# Nanobody variants against a Hymenobacter YopX domain protein

The target was a YopX protein domain-containing protein from Hymenobacter.

Target sequence: MARPKPVTYGLYSWTPDFGFRYIHPANRRTFEWLEPMGKLFEKIDETEDWILLRYDEQQFKVSGELFQELHDKPPFSFGDLVEETNPEPGRPAHRGLISDVYWNEAQHRASFQLVEKKRKVKRVFEADELRLS

Starting nanobody, numbered sequentially along the chain: EVQLVESGGGVVQPGGSLRLSCAASGSILSNNPVAWYRQAPGKQRELVALITTDGKTVSADSVKGRFTISRVNAKDTVYLQMNSLRPEDTALYYCYMYDPVRGQYTKYWGQGTLVTVSS

In silico complex, binder last:
């Protein structure tokens, strides 16, 4: 067994219009449902034919052809408990678990959604609007 | 508001070539995936080619080997080079950009540029 490779982060710019040959048959429906474009994935394994992407607790076998490796990593990731640093006056700070991680290429930074008390918060937070709690 | 503007369409004989251009207000094309789509009369809109921000490309099987998408970041412009054109390539060609920044993508479409391939 080869040594485990370091986890790398990256983007997968794919939509169903590109065709499903890029996605292993077992993962086509779930990857389409995820809507991968703009989401930040971990690449956790690779073989000759496929790479293995992870997004939260889900994993997807996909072609390496569309994987864009990033050299920066997000300041927070899935499972982290975070809280809003400067909420609007009169409103409690949001505090929750990271539920989605997105990447802004122009600004070279991540943004996030949270789950608070089992409800997904609709707002997307920039990295500088959050801190580890 | 972002507006995408296509150009370079026209009438060409079978076997000919055209180059389509897509430009935007502001410097946003270089930072996002960009695609060309086409729609022939009476047909559904279909993907022609896509280019990622790091330059990876995807092409529809029907145009593979004939069409090439490219990007010139210094000009914030995306091109579609179309070679060996056929009558079935006749369509309105659209530039499309996906903006993933806000956890949901915003779709930006241009007005389209008409390509007619006929003898």
């Amino acid at each position: 067994m080869a040594r485990p490779k370091p986890v790398t982060y990256g983007l997968y710019s794919w939509t169903p219009d590109f065709g499903f040959r890029y996605i292993h048959p077992a993962n086509r429906r779930t990857f389409e449902w995820l809507e991968p474009m703009g989401k930040l994935f971990e690449k956790i394994d690779e073989t000759e034919d496929w790479i293995l992407l992870r997004y939260d607790e889900q994993q997807f076998k996909v072609s390496g052809e569309l994987f864009q490796e990033l050299h920066d990593k997000p300041p927070f990731s899935f499972g982290d408990l975070v809280e809003e640093t400067n909420p609007e006056p009169g409103r409690p700070a949001h505090r929750g678990l990271i539920s989605d991680v997105y990447w802004n290429e122009a600004q070279h930074r991540a943004s996030f959604q949270l789950v608070e008390k089992k409800r997904k918060v609709k707002r997307v937070f920039e990295a500088d609007e959050l801190r580890l709690s | 508001e972002v507006q995408l503007v296509e150009s370079g369409g026209g009438v060409v004989q079978p076997g000919g070539s055209l180059r389509l251009s897509c430009a935007a207000s502001g410097s946003i094309l270089s930072n996002n995936p960009v695609a060309w789509y086409r729609q022939a009369p009476g047909k559904q809109r279909e993907l022609v080619a896509l280019i990622t921000t790091d330059g990876k490309t995807v092409s529809a099987d029907s145009v593979k080997g004939r069409f090439t998408i490219s990007r010139v970041n210094a000009k914030d412009t995306v091109y579609l080079q179309m070679n060996s054109l056929r009558p079935e390539d006749t369509a309105l060609y659209y530039c499309y950009m996906y903006d993933p920044v806000r956890g949901q993508y915003t779709k930006y479409w241009g007005q389209g540029t008409l390509v007619t391939v006929s003898s």

All structures, and all verdicts on whether binding rose, fell or held steady, came from computation rather than measurement.

## CDR2 and CDR3 of the starting nanobody

The variant K56N/S59Y/Y98G was predicted to bind far worse than the starting nanobody, the initial working design. Binder K56 had rested against target E65 and L66 and hydrogen-bonded to the F67 backbone. Binder Y98 had met target M37, while binder S59 only grazed target R21. The variant could not be placed reliably, so no single replacement could be blamed.

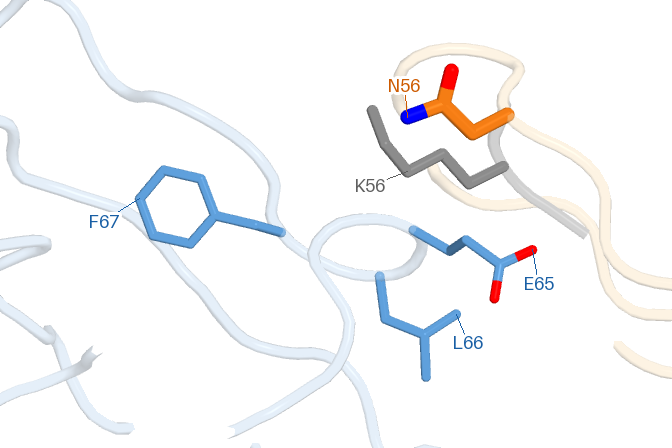
K56N beside target E65, L66 and F67, with the old side chain gray, the new one orange and target residues blue. Each close-up shows one of several predicted models, with close polar atoms joined by dashes; the description keeps to bonds found in a majority of the models.

T53N/V58H/R102K came out far behind in the prediction, again without a trustworthy model of the complex. Binder T53 had hydrogen-bonded to target Q68 and E105, and binder R102 had brushed target V124. Binder V58 had sat against target F18, Y22 and L66, a hydrophobic patch that may be ill suited to a polar histidine.

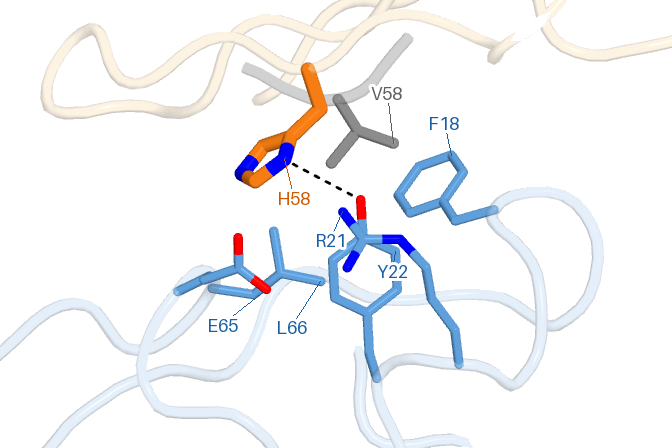
V58H near target F18, R21, Y22, E65 and L66.

With T52F/K56N, predicted binding was much weaker. Binder T52 had made only glancing contact with target S13 and Q68, and the new contacts were too uncertain to read. Asparagine may be too short to reproduce the lysine's bond to the target F67 backbone, but its effect was not isolated.

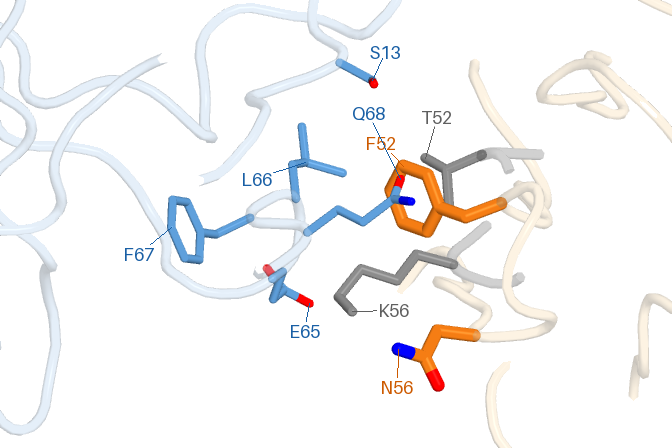
T52F and K56N with target S13, E65, L66, F67 and Q68.

The predicted effect of S59R/Y98S/G103A was negative. Binder S59 had been at the fringe of target R21, and binder G103 at the fringe of target Y102 and V124. Serine at binder position 98 removed the ring that had met target M37, a plausible cost, though no dependable binding geometry emerged to confirm it.

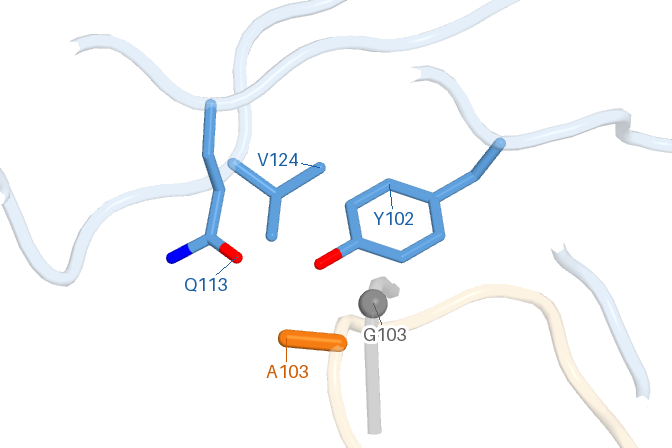
G103A near target Y102, Q113 and V124.

## The target surface around F18 and L66

V58I/Q104I left predicted binding essentially unchanged. Binder I58 kept the valine's contacts with target F18, Y22 and L66, as might be expected of a similar branched hydrocarbon. Binder I104 reached target V124, whereas the glutamine had had no stable partner, and contact with target G38 passed from binder P100 to Y105. Neither replacement was kept.

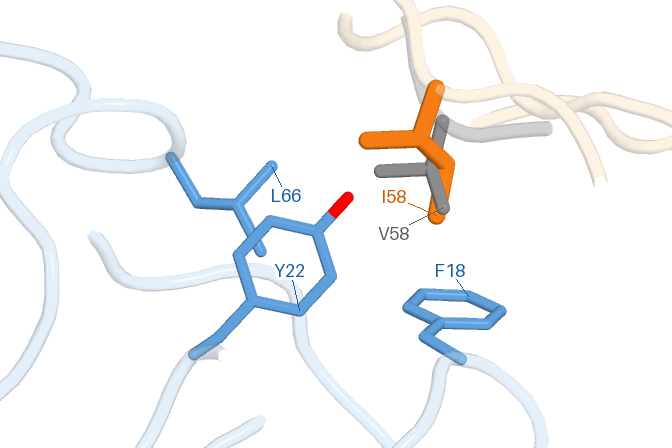
V58I with target F18, Y22 and L66.

P33I/T52F was predicted to bind better and became the working design. Binder F52 lay against target S13, L66 and Q68, apparently filling space that threonine had left open. Binder I33 kept the proline's contact with target M37 but not with S13. Binder K107 gained a salt bridge to target D17, while binder T53 and D54 lost their interactions with target Q68. The benefit belonged to the pair, but it suggested that F52 itself had not caused the setback with T52F/K56N.

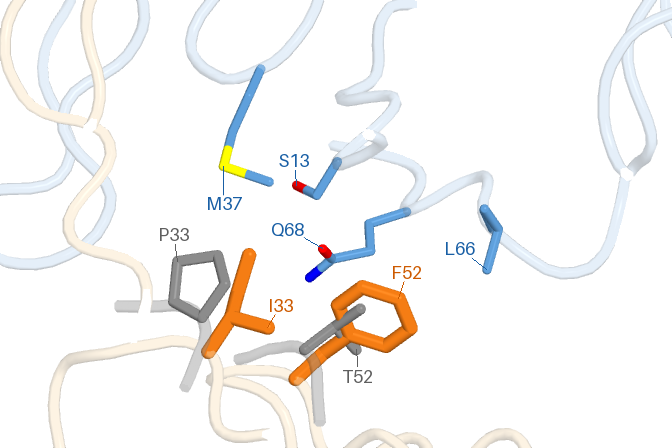
T52F and P33I with target S13, M37, L66 and Q68.

Predicted binding was reduced by L50Y. The tyrosine retained the leucine's contact with target F18 and also reached L66. However, binder F52 lost target S13, and binder Y37 and K56 lost hydrogen bonds to the target backbone at D17 and E65, respectively. The larger ring probably crowded its neighbors, costing more than its added contact was worth.

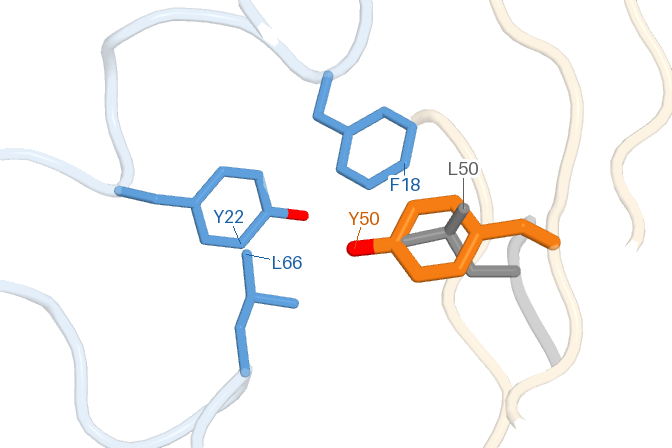
L50Y beside target F18, Y22 and L66.

## CDR3 near target T15, D17 and M37

D99R came out far ahead in the prediction and was carried forward. Neither aspartate nor arginine had a lasting contact with the target. Instead, binder Y98 gained a hydrogen bond to target D17, and binder Y105 gained one to target T15. The effect seemed indirect: reversing the charge may have reshaped CDR3 or better suited the acidic residues on this target face.

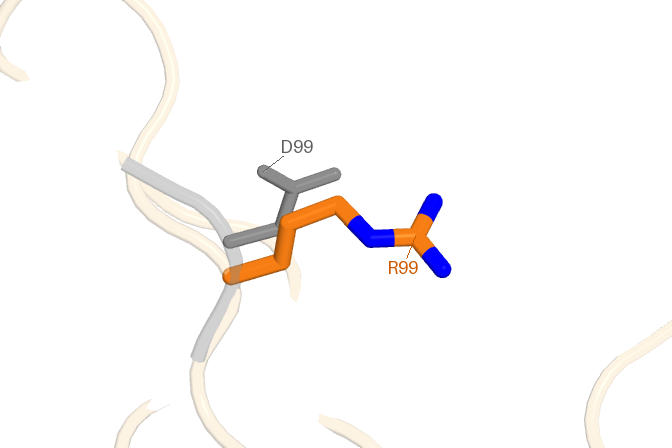
D99R, with no target residue close enough to be drawn.

For K56S/G103R, the predicted effect was strongly negative. Binder S56 gave up the lysine's hydrogen bond to the target E65 backbone. Binder G103 had formed a backbone-to-backbone hydrogen bond with target M37, whereas the arginine lay against target Y102 and brought its positive charge near target K120. The bond from binder Y105 to target T15 also disappeared. Both lost bonds and charge repulsion could have contributed.

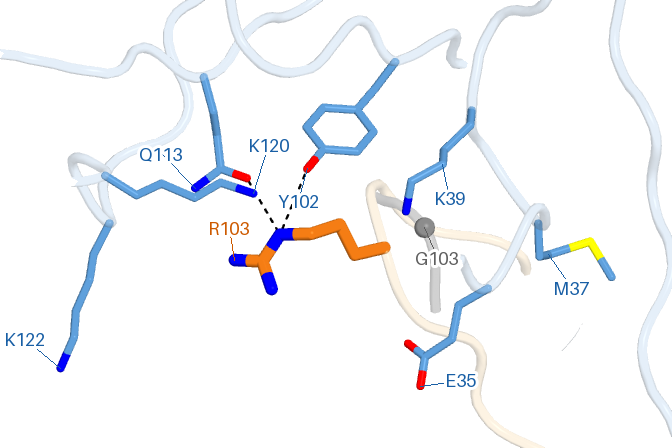
G103R among target residues including M37, Y102 and K120.

F52H/Y98F was predicted to bind much worse, and the nanobody shifted on the target. The smaller, more polar binder H52 only skimmed target S13, L66 and Q68. Binder Y98 had contacted target T15, D17 and F18, but phenylalanine, lacking the hydroxyl that had bonded to D17, met only target M37. Either replacement might have unsettled the interface.

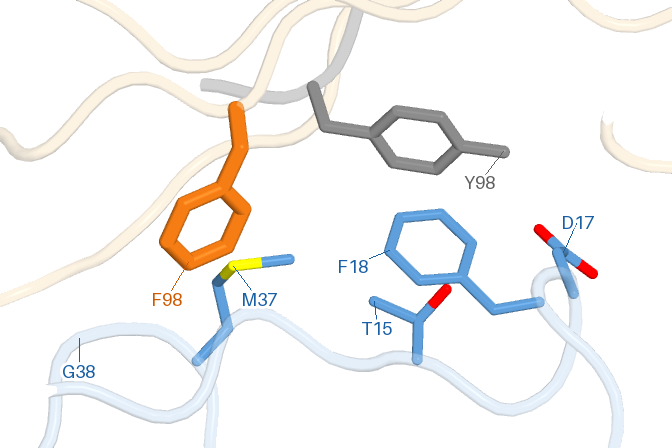
Y98F with target T15, D17, F18, M37 and G38.

## Target F18 and the region around V124

Predicted binding improved with V34M/L50A/Q104I, which became the working design. The nanobody settled into a new position. Binder A50 still touched target F18, and binder F52 now reached it too, while losing target Q68. Binder I104 lay against target Y102 and V124, whereas the glutamine had only brushed target E35 and M37. Binder R102 gained a backbone hydrogen bond to target S111, and binder position 34 stayed out of regular contact.

Alanine may have made room for this arrangement. Since Q104I had brought no net gain alongside V58I, any benefit from it probably depended on its surroundings.

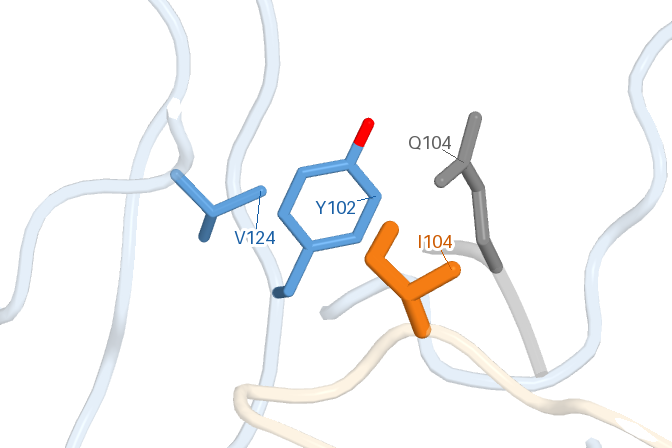
Q104I with target Y102 and V124, the old binder laid onto the new pose.

Y98Q/R102S fell far behind the working design in the prediction. Binder R102 had made salt bridges with target E126 and E129, lain along V124 and E126, and hydrogen-bonded to S111 and the V124 backbone. Serine merely grazed target Y102. Binder Q98 kept target M37 but lost F18. Both ends of the interface were thus thinned at once.

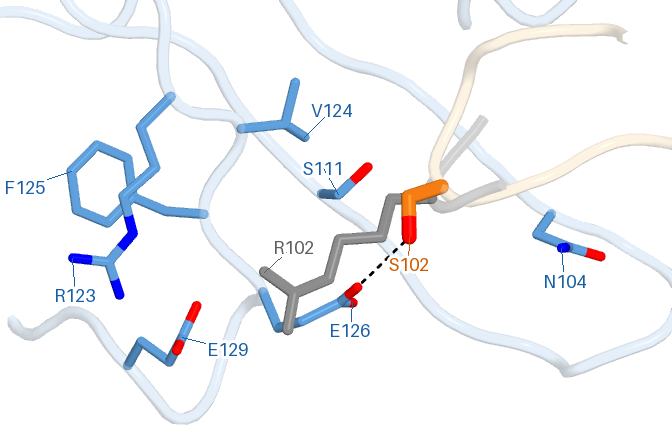
R102S near target residues including S111, V124, E126 and E129.

With A50L/T106S, predicted binding was weaker. The restored leucine touched target F18, as alanine had, but binder F52 lost that contact, binder I33 lost target M37, and binder Y37 lost its hydrogen bond to target D17. Binder position 106 had no regular partner in either form. Together with L50Y, this pointed to a preference for a small residue at binder position 50, although T106S could have contributed.

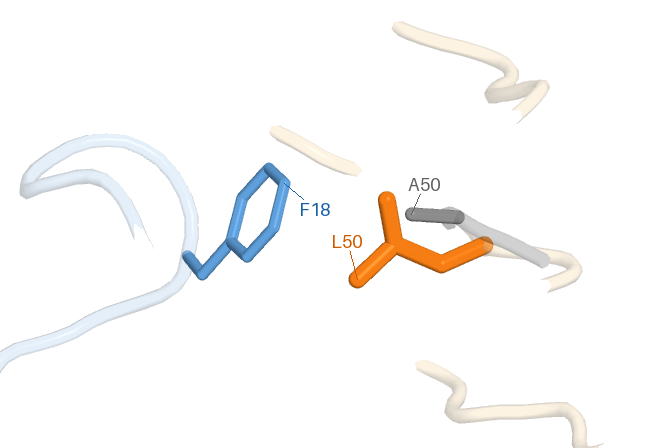
A50L beside target F18.

## The CDR2 turn and the tip of CDR3

D54E, despite conserving the charge, was predicted to bind far worse. Both side chains touched target Q68, but binder T53 lost its hydrogen bond to that residue and binder F52 lost target S13. Binder K56 gained a bond to the target E65 backbone. These changes hardly explained so large a drop, though the shorter aspartate may support the shape of the turn.

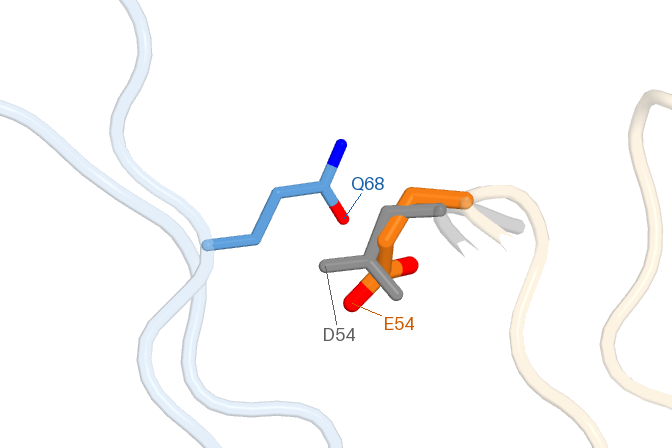
D54E beside target Q68.

Predicted binding stayed about the same with R102K, and arginine was retained. Lysine preserved the hydrogen bonds to target S111 and the V124 backbone and still lay along V124 and E126. It lost the salt bridges to target E126 and E129, but also the unfavorable closeness to target R123. Those salt bridges therefore seemed dispensable, provided a long basic side chain kept the other contacts.

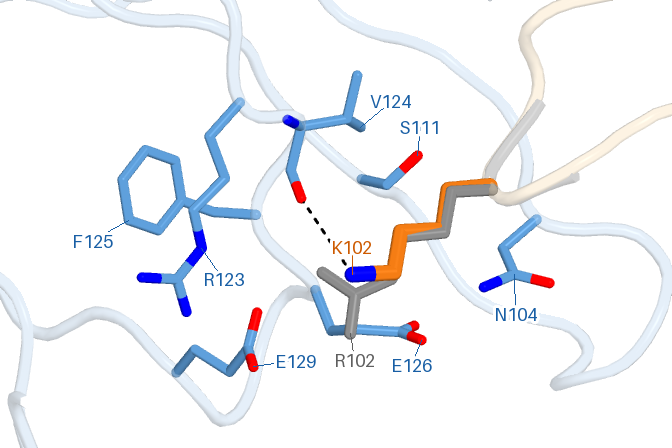
R102K near target residues including R123, V124, E126 and E129.

The predicted effect of S59G was neutral, so it was not adopted. Serine and glycine alike only brushed target R21. Binder T53 regained a hydrogen bond to target E105 and binder V58 regained target F18, while binder K56 lost target E65. These small exchanges apparently balanced out.

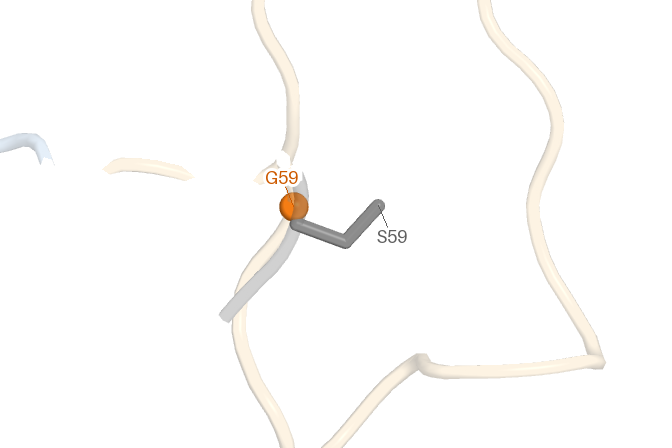
S59G, with no target residue close enough to be drawn.

Predicted binding was sharply reduced by T53S/I104E. Binder S53 did not maintain the threonine's hydrogen bond to target Q68, and binder E104 no longer met target Y102 or V124. Bonds from binder K56 to target F67 and from binder R102 to target S111 also vanished. A charged carboxylate probably suited the nonpolar patch poorly, but its share of the loss was unknown.

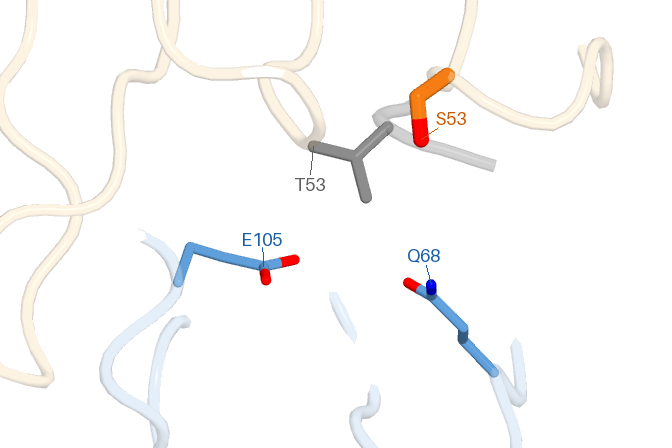
T53S with target Q68 and E105.

R102Y/G103S/Y105R came out well behind in the prediction, a large loss accompanied by a shift of the nanobody. The tyrosine at binder position 102 touched target Y102 and V124 but made none of the arginine's polar interactions. Binder S103 lost the glycine's light contacts, and binder R105 lost the tyrosine's hold on target M37 and G38. The tip of CDR3 seemed unable to seat as before.

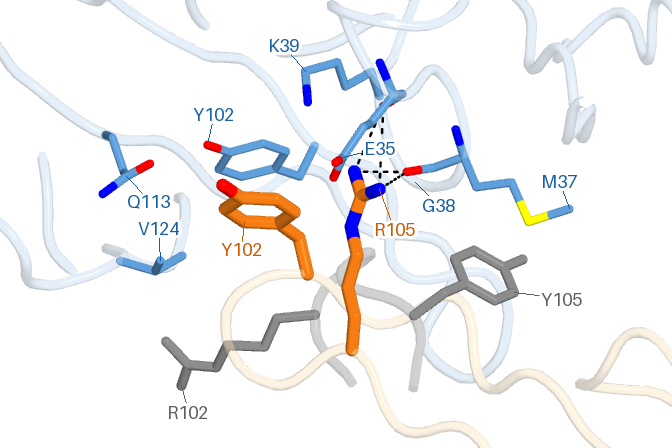
R102Y and Y105R near target M37, G38, Y102 and V124, the old binder laid onto the new pose.

## The whole interface

The best design overall carried P33I/V34M/L50A/T52F/D99R/Q104I. It was predicted to bind far better than the starting nanobody, with a confidently modelled interface.

Final sequence: EVQLVESGGGVVQPGGSLRLSCAASGSILSNNIMAWYRQAPGKQRELVAAIFTDGKTVSADSVKGRFTISRVNAKDTVYLQMNSLRPEDTALYYCYMYRPVRGIYTKYWGQGTLVTVSS

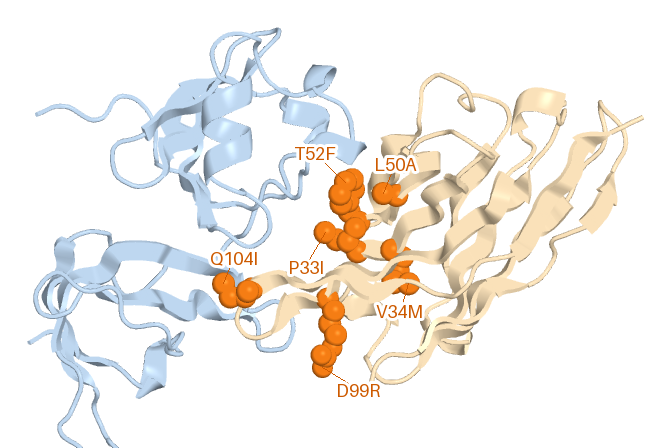
The final complex, with the target pale blue, the binder pale orange and side chains that differ from the start as orange spheres.

The predictions favored hydrophobic cover for target F18, Y22 and L66, supplied by binder L47, a small A50, an aromatic F52 and a branched V58. Target M37 was covered by binder I33, Y98 and Y105, and framework Y37 hydrogen-bonded to target D17. In CDR2, the predictions favored keeping T53, the short D54 and the long K56 facing target E65 to Q68.

In CDR3, they favored arginine over aspartate at binder position 99, even without direct contact. They also favored arginine or lysine at 102 along target V124 and E126, glycine at 103, and a nonpolar I104 against target Y102 and V124.

The clearest things to avoid, each predicted to weaken binding on its own, were tyrosine at binder position 50 and glutamate at 54. Every variant that replaced binder T53, K56, Y98 or G103 also fell behind in the prediction, as did the one with glutamate at 104. Those replacements always came with others, so the case against each was less certain.